Researcher: The target is the periplasmic molybdate-binding protein of a Modestobacter molybdenum ABC transporter.

Target sequence: MRWAAFLAVLALAGCGADDAPAEELTGTVTVLADTSLTGVFTELGQQLEDDHPGLDVQFEFGASADLAQRLTDGTPADVFASAGTDPMDVVTNNGIVSTAPTLFATDDRTGDLVGYPICLLTDADNPDGALAFVELVVSDTGQ

Starting minibinder: MSPEERRRAKLRQFYQQQLQFHAEQMPDDEAVRELFQEFLKDPDEFVESAEAKRRFRAIVRRYRERKRAQ

A model of the two together, with the target as the first chain:
Amino acid sequence: MRWAAFLAVLALAGCGADDAPAEELTGTVTVLADTSLTGVFTELGQQLEDDHPGLDVQFEFGASADLAQRLTDGTPADVFASAGTDPMDVVTNNGIVSTAPTLFATDDRTGDLVGYPICLLTDADNPDGALAFVELVVSDTGQ
Amino acid sequence: MSPEERRRAKLRQFYQQQLQFHAEQMPDDEAVRELFQEFLKDPDEFVESAEAKRRFRAIVRRYRERKRAQ
């Protein structure tokens, strides 16, 4: 008697419930970022993975102009972070951003102000994870 | 300003920028307009709301789909 009610409840739960939005971040987030961001982004990527055990944040670090060129040539990625606005302008002018580039940090080491913009890309395979990473970068950096 | 207040301020600026961007890019999208109006009513509540962020992610996905179809 009680066991039959269990089976009926399980069937209803599997069959007729409204689909809930995905609540847990999972999958791979691929971030292309300027080499100067290696330390900060590696730490933030680990923090995000600690908060979301199913998420895997992977980085490719390089010169921003080279990364921008590869993105416009069709290299797939979720997030791009640039040193300086000129490489980001190449990406935005190519029409492949899905968010407005956001300055999350500035650096004036050389006497000139260098801005660091970040955005999501239209070819993102994991836009939910990508947005979570970008939100973390924007809120945790730029003291 | 405390670190928490600074974080919220940065998130308010981020979401205002993004909602403005998507409203300009998709001016006929009522979900964008509605979400932006909700943000403007109480930006601090918005940046702490998982539901608001989920709705924003849906906007980004719709924009992505429009761009990929072009």
């Amino acid at each position: 008697m009680r066991w039959a009610a269990f089976l009926a409840v399980l069937a209803l739960a599997g069959c007729g419930a409204d689909d809930a939005p995905a609540e847990e971040l999972t999958g791979t987030v691929t971030v292309l970022a300027d080499t100067s961001l290696t330390g900060v982004f590696t730490e933030l990527g680990q923090q995000l993975e600690d908060d979301h055990p199913g998420l895997d944040v992977q980085f490719e670090f390089g010169a921003s102009a080279d990364l921008a060129q590869r993105l416009t040539d069709g290299t797939p990625a979720d997030v791009f972070a640039s040193a300086g606005t000129d490489p980001m302008d190449v990406v935005t002018n190519n029409g492949i951003v899905s968010t407005a580039p956001t300055l999350f940090a500035t650096d004036d080491r050389t006497g000139d102000l260098v801005g660091y913009p970040i955005c999501l890309l239209t070819d993102a395979d994991n836009p939910d994870g990508a947005l979570a990473f970008v939100e973390l970068v924007v809120s945790d950096t730029g003291q | 300003m405390s670190p928490e207040e600074r974080r919220r301020a940065k998130l308010r600026q981020f979401y205002q920028q993004q909602l403005q961007f998507h409203a300009e890019q998709m001016p006929d999208d009522e979900a964008v307009r509605e979400l932006f109006q909700e943000f403007l009513k109480d930006p601090d509540e918005f940046v702490e709301s998982a539901e608001a962020k989920r709705r924003f992610r849906a906007i980004v996905r719709r924009y992505r789909e429009r761009k990929r179809a072009q």

Modeller: Every structure and binding outcome here comes from computation, not from experimental measurement.

Researcher: The first trial mutates the binder with H22Y and Y63F. What happens?

Modeller: Predicted affinity increases, so this becomes the template, the design that new trials build on and are compared with. Y22 keeps the histidine's hydrogen bond to the backbone of target S98 but loses contact with T99, while F63 rests against S98 as the tyrosine did. Binder K10 and R68 newly reach target V138 and T122. Those additions may help, but neither mutation can take the credit alone.

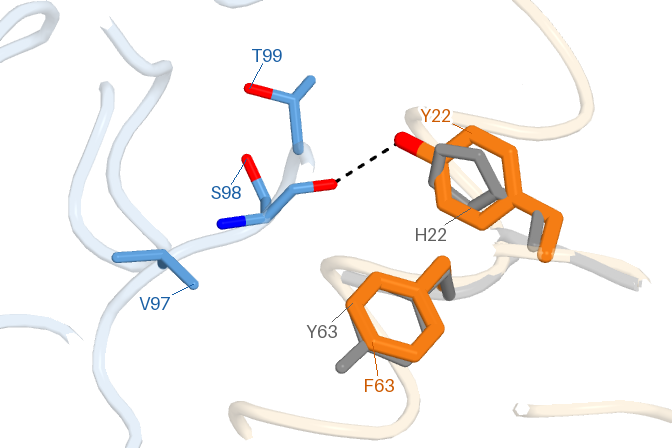
H22Y and Y63F near target V97, S98 and T99, with the old binder laid onto the new pose, old side chains gray, new ones orange and target residues blue. These views use one predicted model apiece and draw its polar contacts as dashes; the text counts only contacts that most of the models share.

Researcher: What about E48L with F56V?

Modeller: The binder is less likely to bind, by the model. Position 48 has no lasting target contact either way. F56 lies against target L131, which the smaller valine only grazes, so lost hydrophobic packing is the likelier cause.

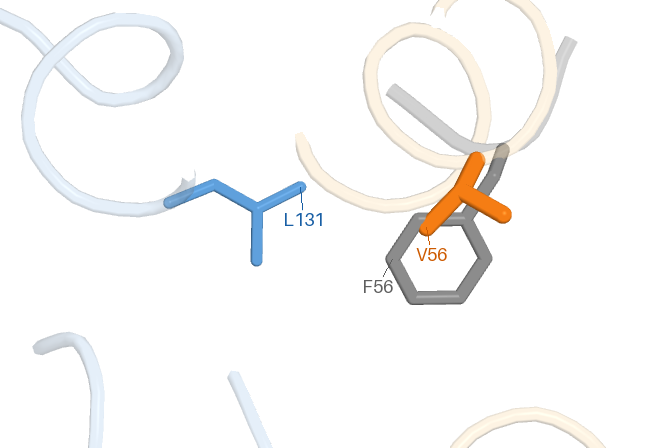
F56V beside target L131.

Researcher: And E4K with R57T?

Modeller: Predicted affinity decreases. Position 4 stays out of the interface. R57, in helix 4, lies along target D128 and L131 and forms a salt bridge with E23. Threonine is short and uncharged, and probably cannot replace either role, even though binder K53 gains a salt bridge to target E135.

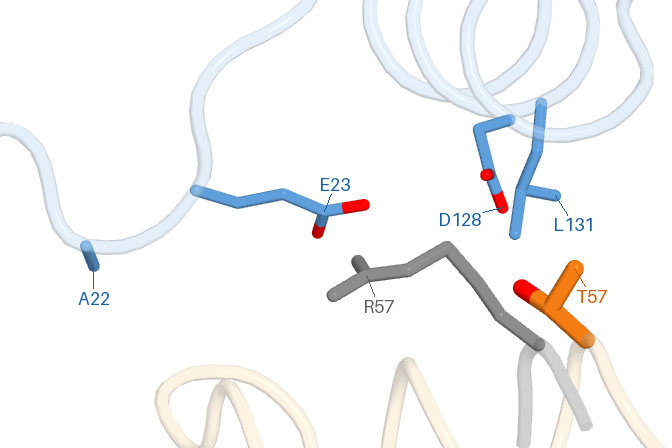
R57T with target E23, D128 and L131.

Researcher: How does R61V fare with F63Y?

Modeller: By the model, this pair is less likely to bind. R61 leans on target P127 and pairs with the negative charge of D128, and valine does neither. Restoring tyrosine at 63 keeps the contact with target S98, so I suspect the missing arginine more.

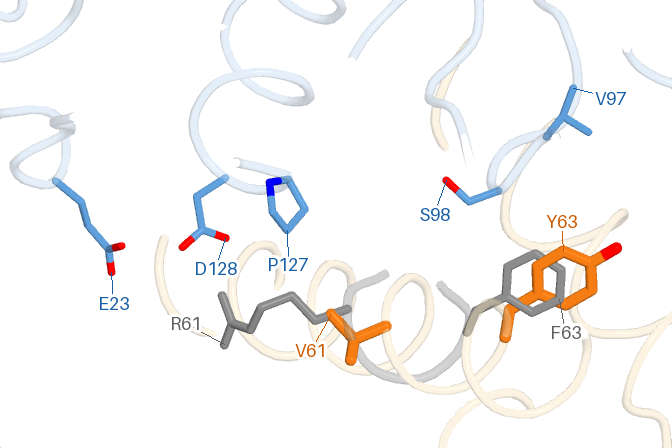
R61V and F63Y with target S98, P127 and D128.

Researcher: Suppose the trial combines Y15W, Q17T and K53R.

Modeller: Predicted affinity decreases, and the pose shifts. W15 keeps the hydrogen bond to target E135 and adds packing against it and L131, while R53 forms a salt bridge with E135. However, Q17 in helix 1 hydrogen-bonds to target T102 and the backbone of P101, whereas threonine only brushes A100. That loss may outweigh the gains.

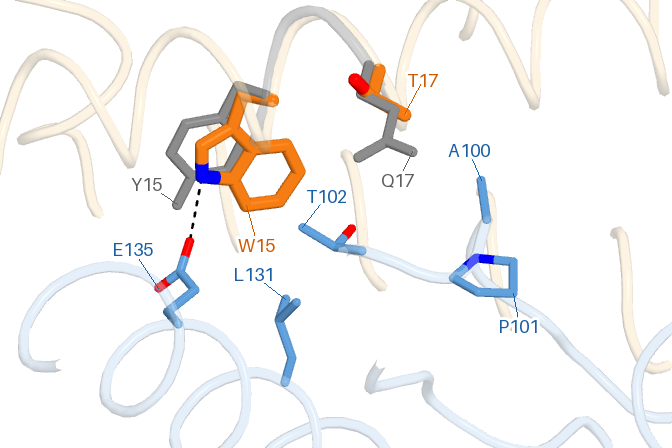
Q17T and Y15W with target A100, P101, T102, L131 and E135.

Researcher: What do F56Y and R68E do?

Modeller: Predicted affinity is about the same, and the template stays. Tyrosine preserves the aromatic contact with target L131. E68 gives up the arginine's backbone hydrogen bond to target T122 and salt bridge to D123, while binder K53 picks up target E135. Either those changes offset each other or R68 contributes little in this template.

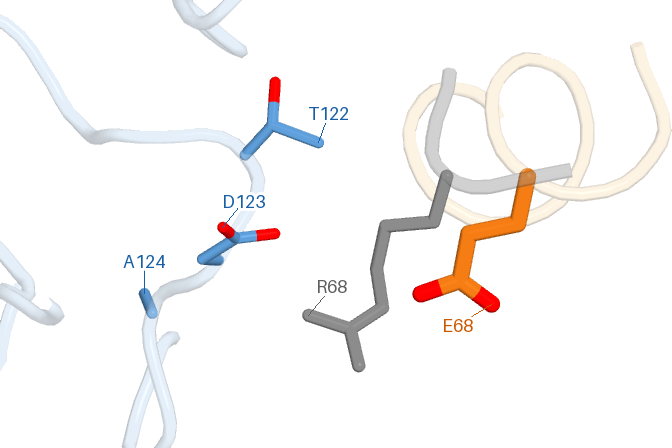
R68E near target T122, D123 and A124.

Researcher: Next is Q18R with F56I.

Modeller: This one is far less likely to bind, by the model, which cannot place it reliably on the target. In the template, Q18 hydrogen-bonds to target T102 and the backbone of A100, and F56 covers L131. A longer, charged arginine might not fit that site, and isoleucine lacks the ring, but there are no dependable new contacts to check this against.

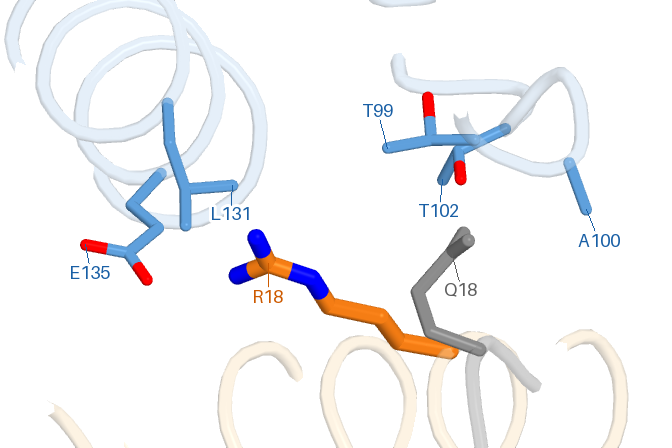
Q18R near target T99, A100 and T102, with the variant laid onto the earlier design's pose.

Researcher: And Q17G with F56T?

Modeller: Predicted affinity decreases sharply. With no side chain, glycine loses all of Q17's contacts with target A100, P101 and T102, and it also tends to destabilize helices. T56 scarcely reaches target L131. Both helices lose some grip, so either mutation could be responsible.

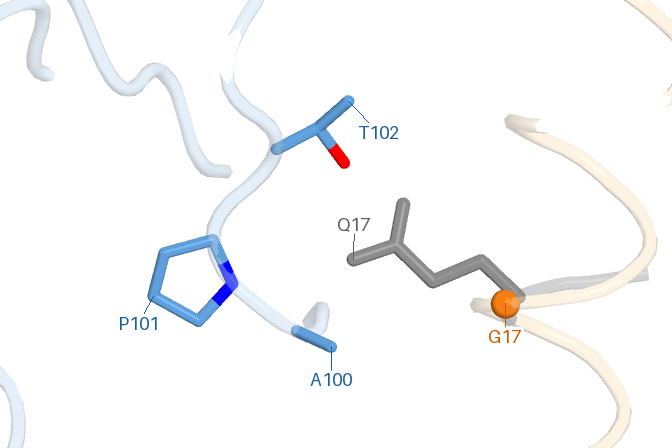
Q17G beside target A100, P101 and T102.

Researcher: What comes of R7K, Y22H and K53R?

Modeller: Binding is less likely, by the model. K7 stays against target S139 and adds a salt bridge to D140, and R53 adds one to E135. H22 keeps the backbone hydrogen bond to target S98 and regains T99. Binder R68 loses its packing against target T122, but overall the contacts do not explain the decline.

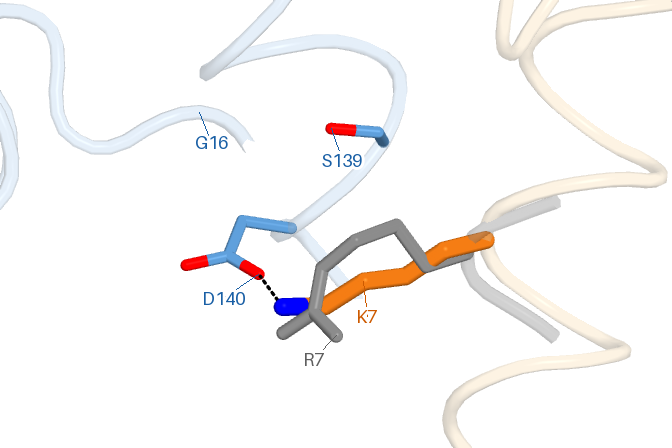
R7K with target S139 and D140.

Researcher: How about L11V, Q17N and Y22F?

Modeller: There is a large decrease in predicted affinity. V11 still meets target E135 and S139. Asparagine has glutamine's amide but is one carbon shorter, and it holds none of Q17's contacts, suggesting that reach matters there. F22 lacks the tyrosine hydroxyl and loses the hydrogen bond to target S98, which may add to the cost.

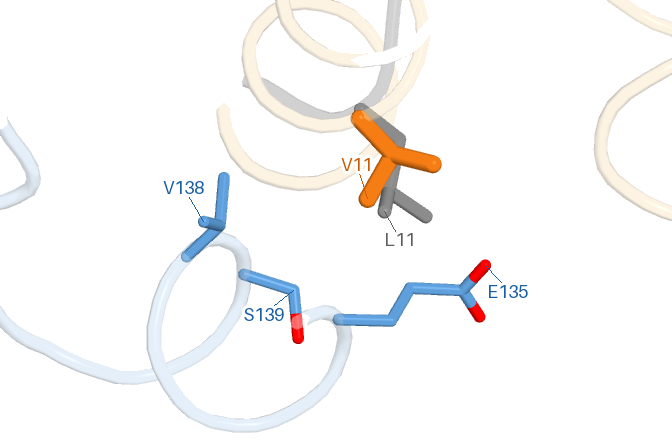
L11V with target E135, V138 and S139.

Researcher: Now take R7K, F21Y and R64I.

Modeller: The binder is more likely to bind, by the model, and all three mutations enter the template. K7 again pairs with target D140, and Y21 lies over T99 and A100 as phenylalanine did. I64 trades the arginine's backbone hydrogen bonds to target T122 and A124 for packing against S98, while keeping P127. Binder R68 now hydrogen-bonds to the backbone of target D123 and A124 as well as T122. A compact side chain at 64 may let R68 settle onto that loop, though no mutation is isolated here.

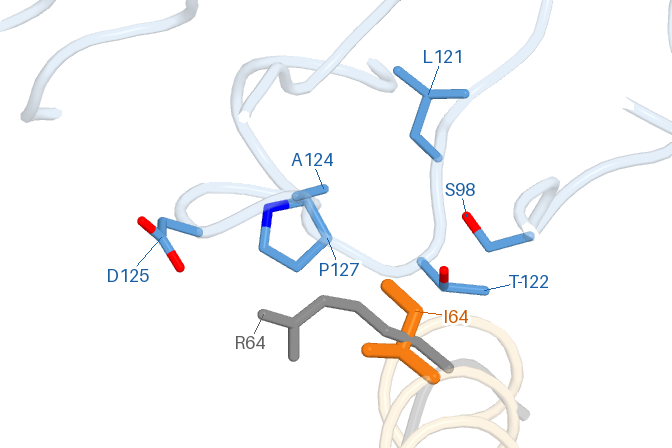
R64I with target S98, T122, A124 and P127.

Researcher: What follows from I64V and R68T?

Modeller: Predicted affinity decreases steeply. Valine, one carbon smaller, loses target P127 and only skims S98 and T122. Threonine drops R68's backbone hydrogen bonds and its salt bridge, which in this template goes to target D125. Replacing R68 was tolerated earlier, so either position 64 drives this result or R68 matters more beside isoleucine.

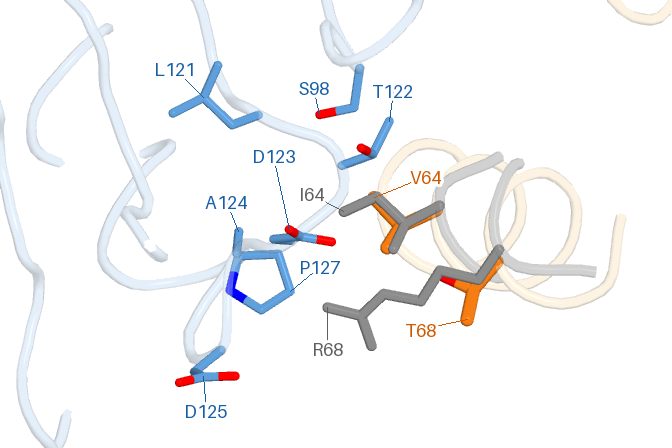
I64V and R68T with target S98, T122, D123, A124, D125 and P127.

Researcher: And K53M with R54K?

Modeller: By the model, it is much less likely to bind, and the pose moves. Neither residue at 53 holds a stable contact. K54 loses the arginine's contact with target P21, and binder R57 comes away from target L131. These modest losses do not fully account for so large a drop.

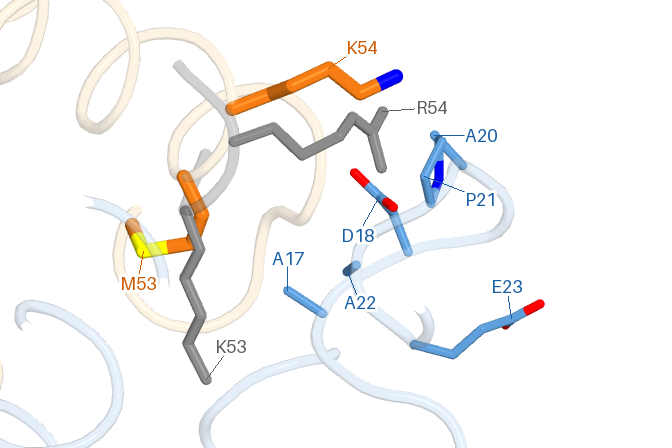
R54K and K53M near target A20, P21, A22 and E23.

Researcher: What is the result for Y22I, A50M and V60T?

Modeller: Predicted affinity decreases. Isoleucine's side chain cannot replace Y22's hydrogen bond to the backbone of target S98. Position 50 stays clear of the target. T60 still meets target L131, but brings a polar hydroxyl to a hydrophobic neighbor. The mutations at 22 and 60 are both plausible causes.

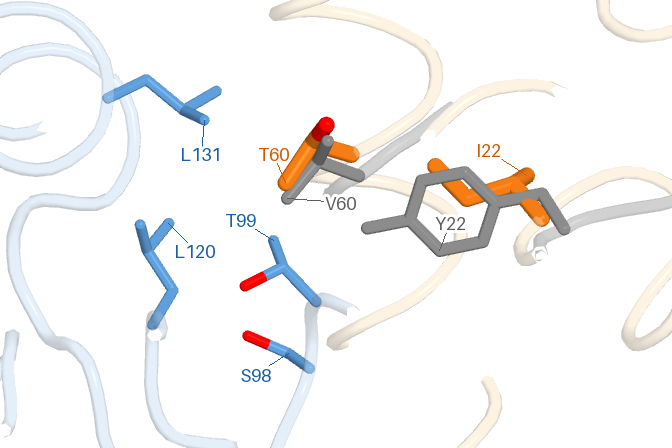
V60T and Y22I with target S98, T99, L120 and L131.

Researcher: Consider Q17Y, R57K and I64Y.

Modeller: The model makes this far less likely to bind. Y64 gains hydrogen bonds to target S98 and the backbone of L121, along with wider packing. But Y17 keeps only target A100, losing the hydrogen bonds to P101 and T102. K57 stays against target D128 and L131 yet loses the salt bridge to E23 despite its charge. Those losses may dominate, or the bulky Y64 may itself fit poorly.

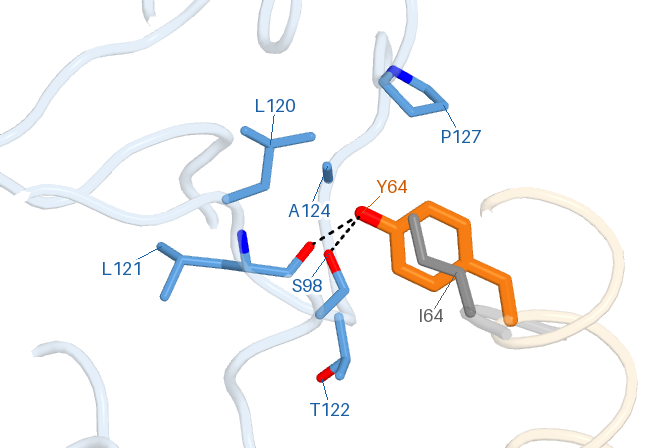
I64Y with target S98, L121, T122 and P127.

Researcher: What about F14W and R54M?

Modeller: Predicted affinity is essentially unchanged, so the template remains. F14 sits against target T102, V134 and V138. Tryptophan keeps these, extends to L131 and E135, and hydrogen-bonds to T102. Meanwhile, M54 loses target P21, and binder R57 loses its salt bridge to target E23. A gain at 14 may be cancelling those losses, or both mutations may be neutral.

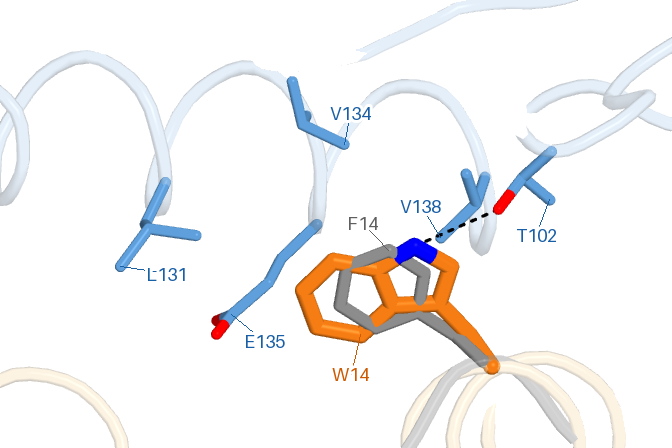
F14W with target T102, L131, V134, E135 and V138.

Researcher: And F14L with R61S?

Modeller: Predicted affinity decreases greatly. Leucine keeps target T102 and V138 but no longer reaches V134, suggesting that this patch needs a larger side chain. Serine hardly meets target P127 or D128 and cannot form R61's salt bridge. Binder R57 also loses target E23, so the cost may be shared.

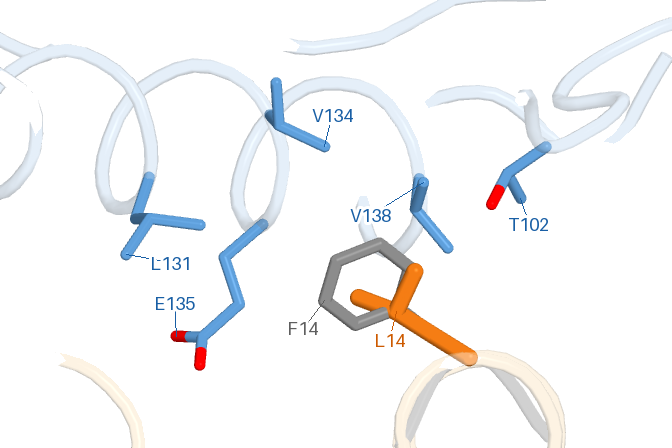
F14L with target T102, L131, V134 and V138.

Researcher: How do F56Y, R61S and I64F fare together?

Modeller: They leave the binder far less likely to bind, by the model. Y56 contacts target T99 instead of L131, S61 loses P127 and D128, and F64 moves from S98 and P127 to G95, V97 and T122. Binder Q17 also loses its hydrogen bonds. Since F56Y was tolerated earlier, I suspect the mutations at 61 and 64 more.

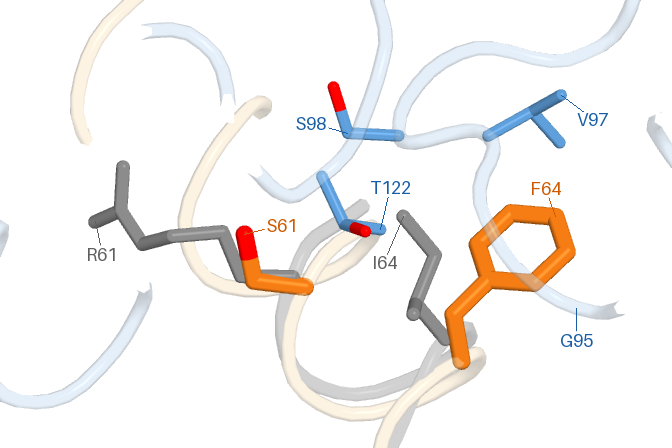
I64F and R61S near target G95, V97, S98 and T122, with the old binder laid onto the new pose.

Researcher: Which design is best overall?

Modeller: The template carrying R7K, F21Y, H22Y, Y63F and R64I. Its predicted affinity is far higher than the starting design's, and its modelled interface is confident.

Final sequence: MSPEERKRAKLRQFYQQQLQYYAEQMPDDEAVRELFQEFLKDPDEFVESAEAKRRFRAIVRRFIERKRAQ

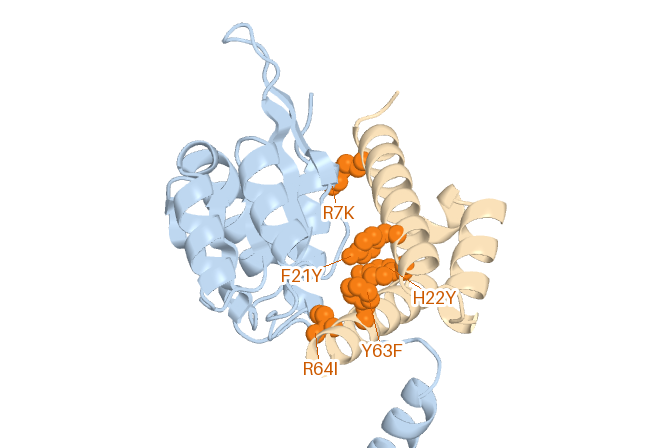
The final complex, with the target pale blue, the binder pale orange and side chains that differ from the start shown as orange spheres.

Researcher: What does this target want from a binder?

Modeller: The predictions favor an interface carried by helices 1 and 4, though mutations came in groups, so each preference is an inference.

On helix 1, they favor a large aromatic at 14 against target V134 and V138, glutamines at 17 and 18 to hydrogen-bond with target A100 to T102, and tyrosine at 22 for the backbone of target S98.

On helix 4, they favor an aromatic at 56 over target L131, and arginines at 57 and 61 to reach target E23 and D128. Isoleucine suits 64, between target S98 and P127, with R68 binding the neighboring loop.

The predictions argue against shrinking these side chains, replacing either glutamine, or putting a bulky ring at 64. Extra contacts are not enough in themselves: a salt bridge from binder position 53 to target E135 appears repeatedly without an increase in predicted affinity.